Engineer: The target's only tryptophan sits on a helix at the binding site. The protein is a DUF1844 domain-containing protein from Kryptobacter tengchongensis, and the binder is an antibody Fv.

Target sequence: MKSMSLFEQLVFILYTQGWEQLGKIPNPITGKIEKKLEEAKFTIDLLDMLKEKTKGNLTEDEIRFLEYSISQLKINYFFEVENERKQKSETTPQNQS

Starting design: VH: EVQLVQSGAEVKKPGESLKISCKGSGYFFLKFDMHWVRQAPGQRLEWMGSIIAVPGIPAYNQKFKDRFVFSLDTSVSTAYLQISSLKAEDTAVYYCARFDYSDMDYWGQGTTVTVSS VL: DIQMTQSPSSVSASVGDRVTITCSASQGDSNRVNWYQQKPGKAPKLLIYHASKLESGVPSRFSGSGSGTDFTLTISSLQPEDFATYYCQYTYGGRSTFGGGTKLEIK

The two are predicted to dock like this:
């Protein structure tokens, strides 16, 4: 059980929150799985802000975990947004009689 | 001390299934991805794919997208590789490896699988 | 997918020799290349990460260089315990590709 730095622990909290907001793990309080894509975007923005505000002040391990976390959440956020766009497109009637 | 301990050697017949375990200890299991690497006798290392510990989403090398399933039991810090419909060509040593965001810094000891009639 | 071409496939060398092994990636623009040593019956062991960084506990006779698509592992003075198979690995977006390996044998 190698400990994470406090910064890595903060990143892990936000990382896990992002996955919950993407609907991939249950909310720890309600037990429900819900997609909250606007909240997921905000969580990703927080991680991006942390990256910018800590530039030049992180260990190599800290930088890697932060960048990994951002990358994973961003990729899956875009996947979920595209899925939502497809579902909207499929449920929009074509104008035919 | 970081350790990855895999389940023991398996001898199987074609068409059967197996499940290899890889138990991690000495580190925060949820922080790292687990990767699977295959090595057939006398052959090169082959990256099979990975599984992200949170939320447990696998990613497969296209060669291994059929018949191979990665999974986790985070309550016991264990990754699994399941192979169904075994073929003779599945004879190999299967390794789990912890991925440190750029490299595989700790490896399991390997699980030898022999598939023969 | 990125392919790694590793050469030579085998090398015969004597203790004390300088040995060089190369890998070329089909594309790429980073130093995300790692080198592993594997002895018979054993799991691979990380030697070099990020093209040139020495893993803790690895002897300084091992060094790595290169960037972009071309990478080199060098053993400056071969020791008896260095007879093994060596693999390069390119990592990209959480995915990985290994080179074909180089078997280093005693002459």
């Amino acid at each position: 059980m190698k400990s994470m730095s406090l910064f890595e622990q903060l990143v892990f909290i936000l990382y896990t929150q992002g996955w919950e907001q993407l609907g991939k793990i249950p909310n720890p309080i309600t037990g429900k799985i819900e997609k909250k894509l606007e909240e997921a975007k905000f969580t990703i923005d927080l991680l991006d802000m942390l990256k910018e505000k800590t530039k030049g002040n992180l260990t190599e391990d800290e930088i890697r975990f932060l960048e990994y976390s951002i990358s994973q959440l961003k990729i899956n956020y875009f996947f979920e947004v595209e899925n939502e766009r497809k579902q909207k497109s499929e449920t929009t009637p074509q104008n035919q009689s | 001390e970081v350790q990855l301990v895999q389940s023991g050697a398996e001898v199987k017949k074609p068409g059967e299934s197996l499940k290899i375990s890889c138990k991690g200890s000495g580190y925060f299991f949820l922080k790292f991805d687990m990767h699977w690497v295959r090595q057939a006798p006398g052959q090169r290392l082959e990256w099979m794919g990975s599984i992200i510990a949170v939320p447990g989403i696998p990613a497969y090398n296209q060669k291994f997208k059929d018949r191979f399933v990665f999974s986790l039991d985070t309550s016991v810090s264990t990754a699994y590789l399941q192979i169904s419909s075994l073929k003779a060509e599945d004879t190999a040593v299967y390794y789990c490896a912890r991925f440190d965001y750029s490299d595989m810094d700790y490896w399991g000891q390997g699980t030898t699988v022999t598939v023969s009639s | 997918d990125i392919q790694m071409t590793q050469s030579p496939s085998s090398v015969s060398a004597s203790v004390g020799d300088r040995v060089t092994i190369t890998c070329s990636a089909s594309q790429g623009d980073s130093n995300r290349v790692n080198w592993y040593q594997q002895k018979p019956g054993k799991a691979p062991k990380l030697l070099i990460y990020h093209a040139s960084k020495l893993e803790s506990g690895v002897p300084s006779r091992f060094s790595g260089s290169g960037s972009g698509t071309d990478f080199t592992l060098t053993i400056s003075s071969l020791q008896p315990e260095d007879f093994a198979t060596y693999y390069c690995q390119y990592t990209y977006g959480g995915r990985s590709t290994f080179g074909g390996g180089t078997k280093l044998e005693i002459k």

Analyst: Every structure and outcome here is computed, and none is measured. H: and L: mark the binder's heavy and light chains, each numbered sequentially, while target residues have no prefix.

Engineer: The first round is H:Y101L, in CDR-H3. What happens?

Analyst: Computed binding goes down. The tyrosine lies against R64, F65 and Y68, whereas the leucine variant has no reliable placement on the target. A branched side chain may be a poor match for that surface.

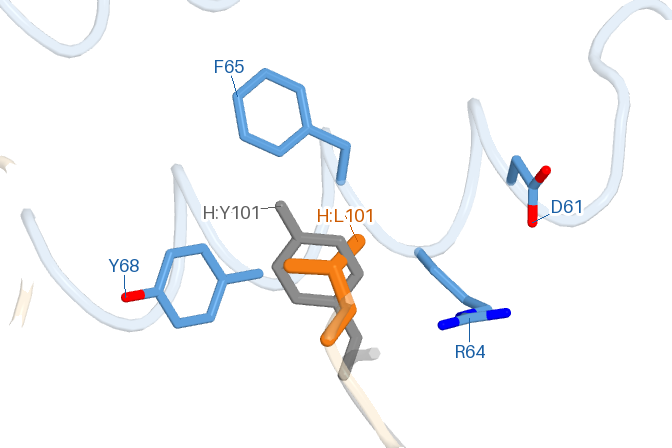
H:Y101L near D61, R64, F65 and Y68, with the old side chain gray, the new one orange and target residues blue. Here and below, any dashes link polar atoms that lie close in one sampled model; only those that persist from model to model count as bonds in the text.

Engineer: What about H:K31M, in CDR-H1?

Analyst: It ranks lower. The lysine rests on M4 and F65 and forms a salt bridge with E8. Methionine offers similar length without the charge, and its pose is uncertain, so the ion pair probably matters.

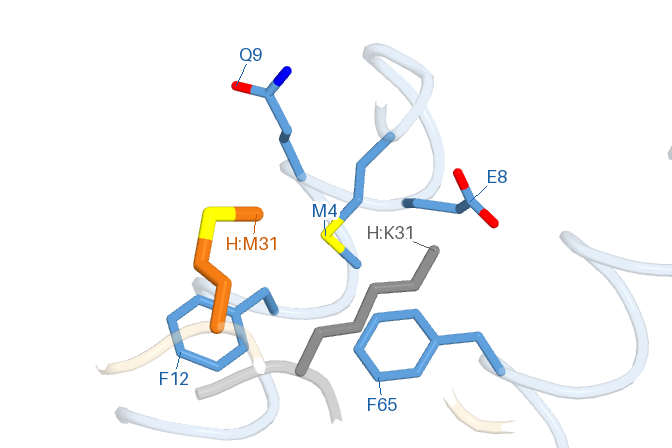
H:K31M with M4, E8, Q9, F12 and F65.

Engineer: And H:F28D, in the same loop?

Analyst: That is predicted to impair binding. The phenylalanine covers M4 and F12, and no dependable complex emerges with aspartate. A short, charged group presumably suits this oily patch badly.

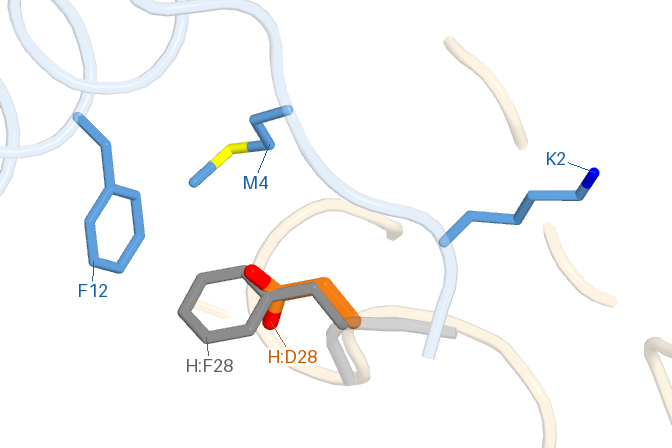
H:F28D, laid onto the earlier design's pose, with K2, M4 and F12.

Engineer: How does H:Y101A fare?

Analyst: It ranks about the same, so the starting design stays. Alanine keeps contact with Y68 but gives up R64 and F65, while L:Y49 gains a hydrogen bond to R64. That bond may offset the loss, and the ring appears dispensable.

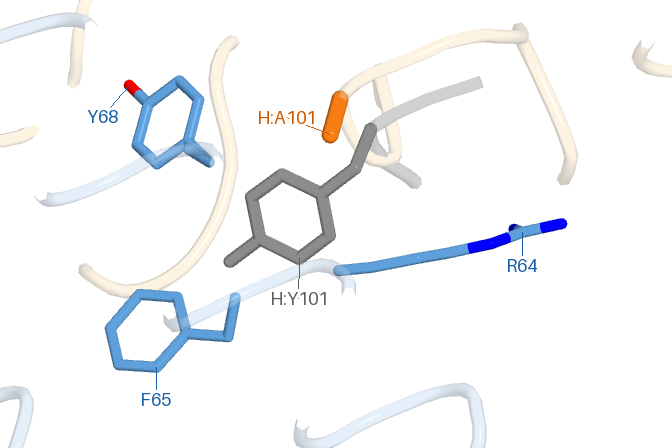
H:Y101A with R64, F65 and Y68.

Engineer: And H:Y101W?

Analyst: It is a poorer predicted binder, with no trustworthy pose. The double ring may be too bulky for the space tyrosine occupies against R64, F65 and Y68.

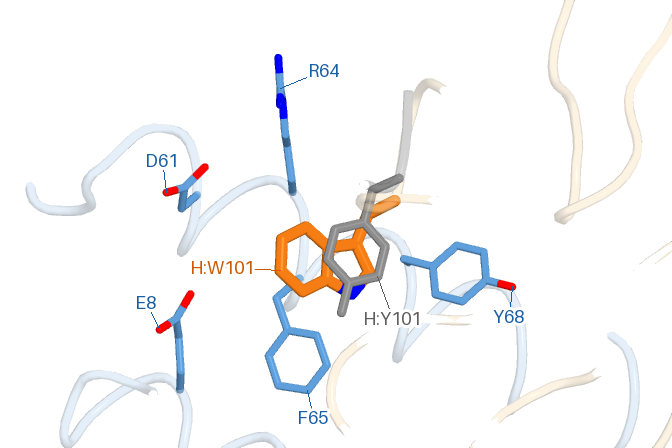
H:Y101W with E8, D61, R64, F65 and Y68.

Engineer: What does H:D33Q do in CDR-H1?

Analyst: Computed binding goes down sharply. The aspartate both touches Y68 and hydrogen-bonds to it, while the glutamine variant cannot be placed with confidence. Glutamine can form hydrogen bonds too, so the shorter reach or the charge of aspartate seems important.

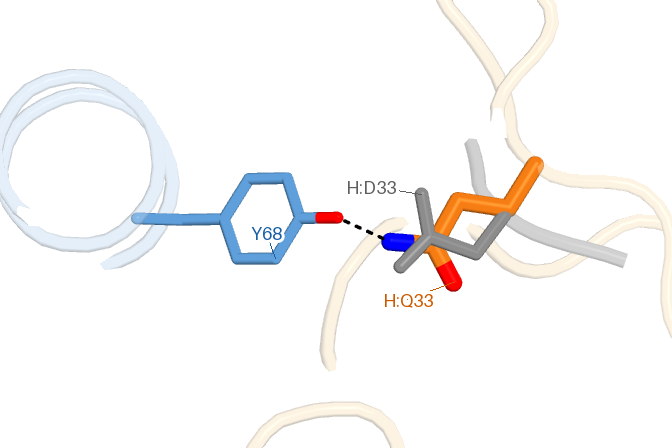
H:D33Q with Y68.

Engineer: Next is H:D100Y, in CDR-H3.

Analyst: It is predicted to bind more weakly. The aspartate sits near D61, a like charge, so removing it might look helpful. Yet the tyrosine variant has no clear pose, and the old contact does not explain the decline.

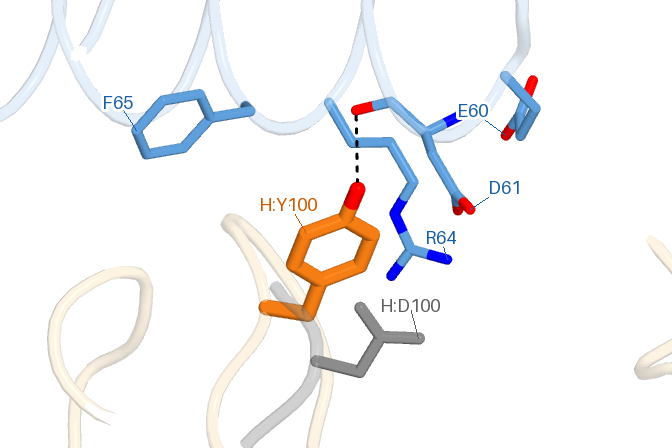
H:D100Y with E60, D61, R64 and F65.

Engineer: What comes of H:Y101F?

Analyst: It ranks higher and becomes the best design so far. Phenylalanine meets the same R64, F65 and Y68, so the contacts do not explain the gain. Possibly the site suits a single ring but has little use for the hydroxyl.

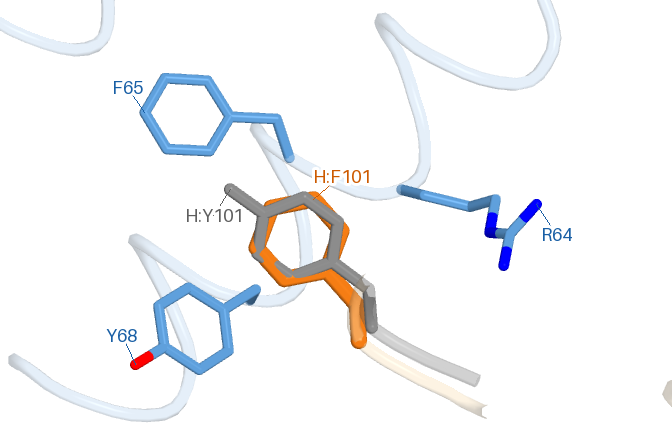
H:Y101F with R64, F65 and Y68.

Engineer: On that design, what about H:V54R + H:D100Y, in CDR-H2 and CDR-H3?

Analyst: The pair is a far poorer predicted binder, with no credible pose. H:V54 nestles against F12, Y15 and the tryptophan, W19, and its backbone hydrogen-bonds to Y15. In the best design so far, H:D100 makes a salt bridge and a backbone hydrogen bond with R64. Arginine among aromatic rings and a lost ion pair could both hurt, but this round cannot separate them.

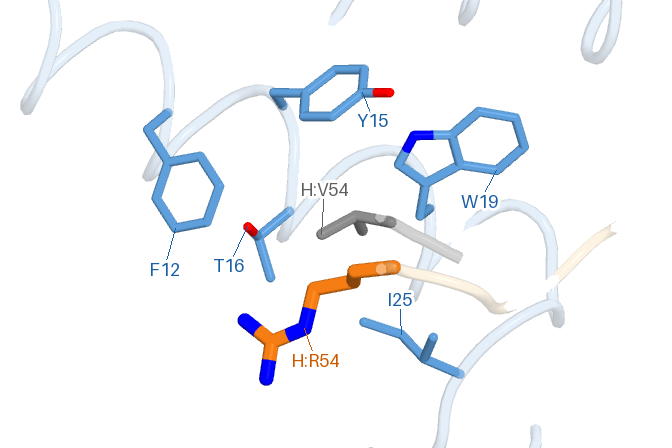
H:V54R with F12, Y15, T16, W19 and I25.

Engineer: And H:F28I + H:V54T?

Analyst: That ranks far lower, and the pose is again uncertain. Isoleucine removes the ring lying on M4 and F12, while threonine brings a hydroxyl to valine's spot by F12, Y15 and W19. Either could weaken the nonpolar packing around F12.

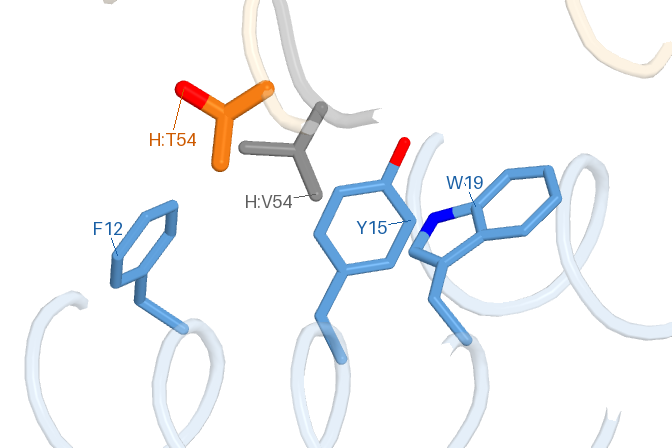
H:V54T with F12, Y15 and W19.

Engineer: What about H:V54Y alone?

Analyst: It is predicted to impair binding severely, and no convincing complex forms. Tyrosine probably crowds the rings that valine fits against. Together, the variants here suggest a small, nonpolar side chain, though only this one tests the position alone.

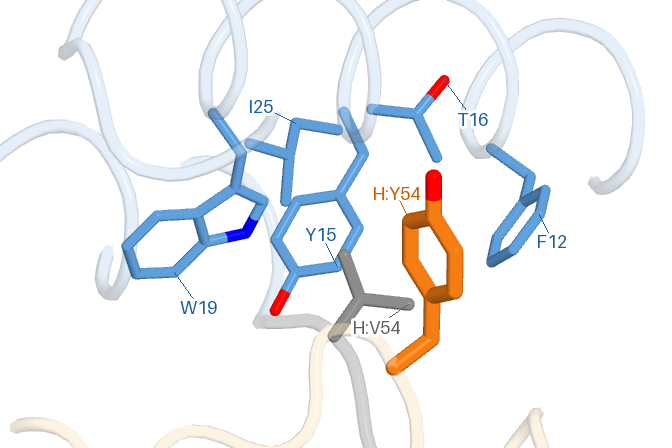
H:V54Y with F12, Y15, T16, W19 and I25.

Engineer: How does H:D103F, in CDR-H3, turn out?

Analyst: Computed binding goes up, and the replacement is kept. A salt bridge with R64 gives way to a ring resting on that arginine. The H:S102 and H:D100 backbone hydrogen bonds to R64 also vanish, and H:D100 comes near D61 again. Aromatic rings often pair well with arginine, which may outweigh those costs.

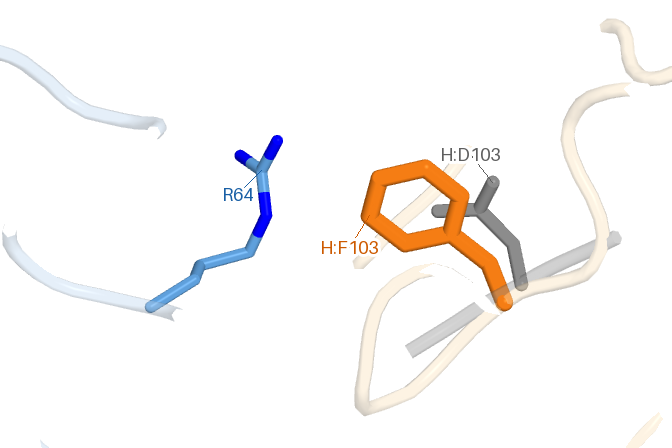
H:D103F with R64.

Engineer: And H:P55T, in CDR-H2?

Analyst: It is a better predicted binder and is carried forward. Proline touches W19 and K24, whereas threonine touches W19 and I25. H:I57 takes over K24, H:F99 reaches Y68 and H:D100 regains its backbone bond to R64, though H:V54 loses its bond to Y15. Freeing the backbone from proline may let the binder settle differently.

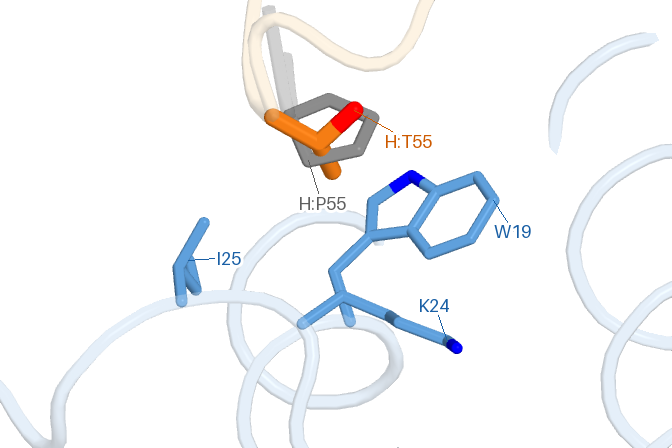
H:P55T with W19, K24 and I25.

Engineer: What does L:G93L + L:G94T do in CDR-L3?

Analyst: The pair is predicted to bind more tightly, and both replacements stay. L:G93 only grazes Q72, but leucine spreads across Y68, S71, Q72 and I75. Position L:94 just brushes Y68 and Q72 before and after. The contacts point to the leucine, although neither replacement is tested alone.

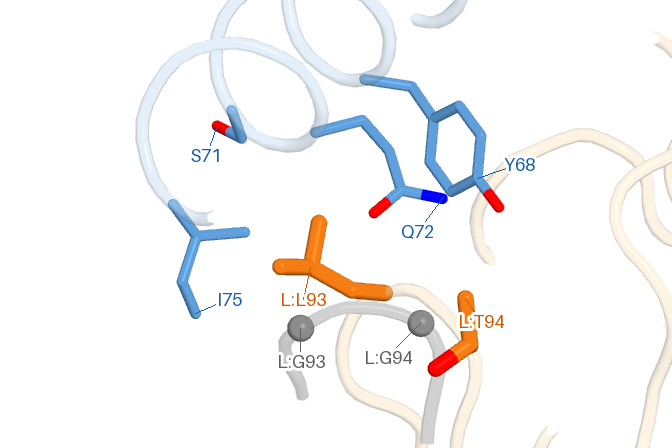
L:G93L + L:G94T with Y68, S71, Q72 and I75.

Engineer: And H:F101W on that design?

Analyst: It ranks far lower and is not kept. Tryptophan still meets R64, F65 and Y68, but H:D100 loses its backbone bond to R64 and L:Y49 stops packing against E60. The larger ring may be displacing its neighbors, consistent with the earlier H:Y101W result.

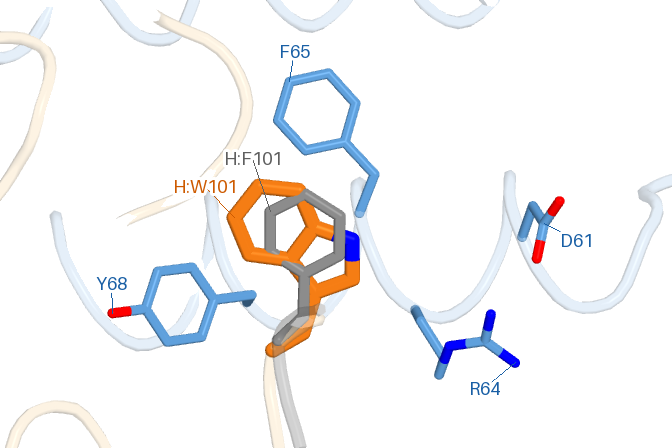
H:F101W with D61, R64, F65 and Y68.

Engineer: Which design is best overall?

Analyst: The one carrying H:P55T + H:Y101F + H:D103F + L:G93L + L:G94T. It ranks far higher than the start, and its interface is predicted with confidence.

Final design: VH: EVQLVQSGAEVKKPGESLKISCKGSGYFFLKFDMHWVRQAPGQRLEWMGSIIAVTGIPAYNQKFKDRFVFSLDTSVSTAYLQISSLKAEDTAVYYCARFDFSFMDYWGQGTTVTVSS VL: DIQMTQSPSSVSASVGDRVTITCSASQGDSNRVNWYQQKPGKAPKLLIYHASKLESGVPSRFSGSGSGTDFTLTISSLQPEDFATYYCQYTYLTRSTFGGGTKLEIK

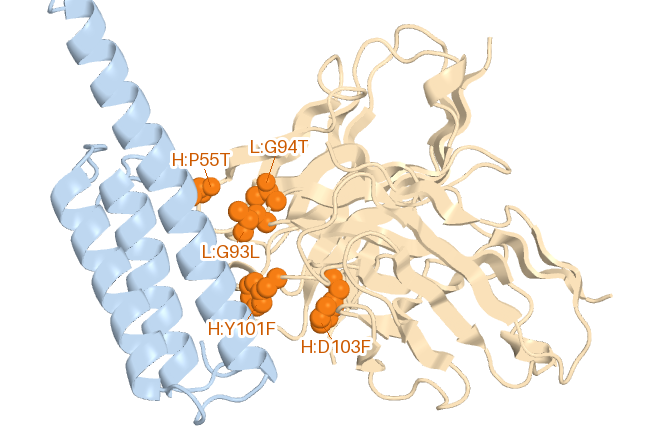
The final complex, with the target pale blue, the binder pale orange and side chains that differ from the start as orange spheres.

Engineer: So what does this target want from a binder?

Analyst: The predictions favor nonpolar cover for M4, F12, Y15 and W19, from a ring at H:28 and a compact valine at H:54, with threonine over proline at H:55. They favor keeping H:K31 paired with E8, H:D33 bonded to Y68 and H:D100 beside R64. Along the helix bearing R64, F65 and Y68, they prefer phenylalanine at H:101 and H:103, and leucine at L:93, tested only alongside L:T94, extends the contact to I75.

They disfavor leucine or tryptophan at H:101, tyrosine at H:54 or H:100, aspartate at H:28, and the uncharged replacements tried at H:31 and H:33. Overall, they favor closely fitting nonpolar side chains around a few well-placed charges, without excess bulk.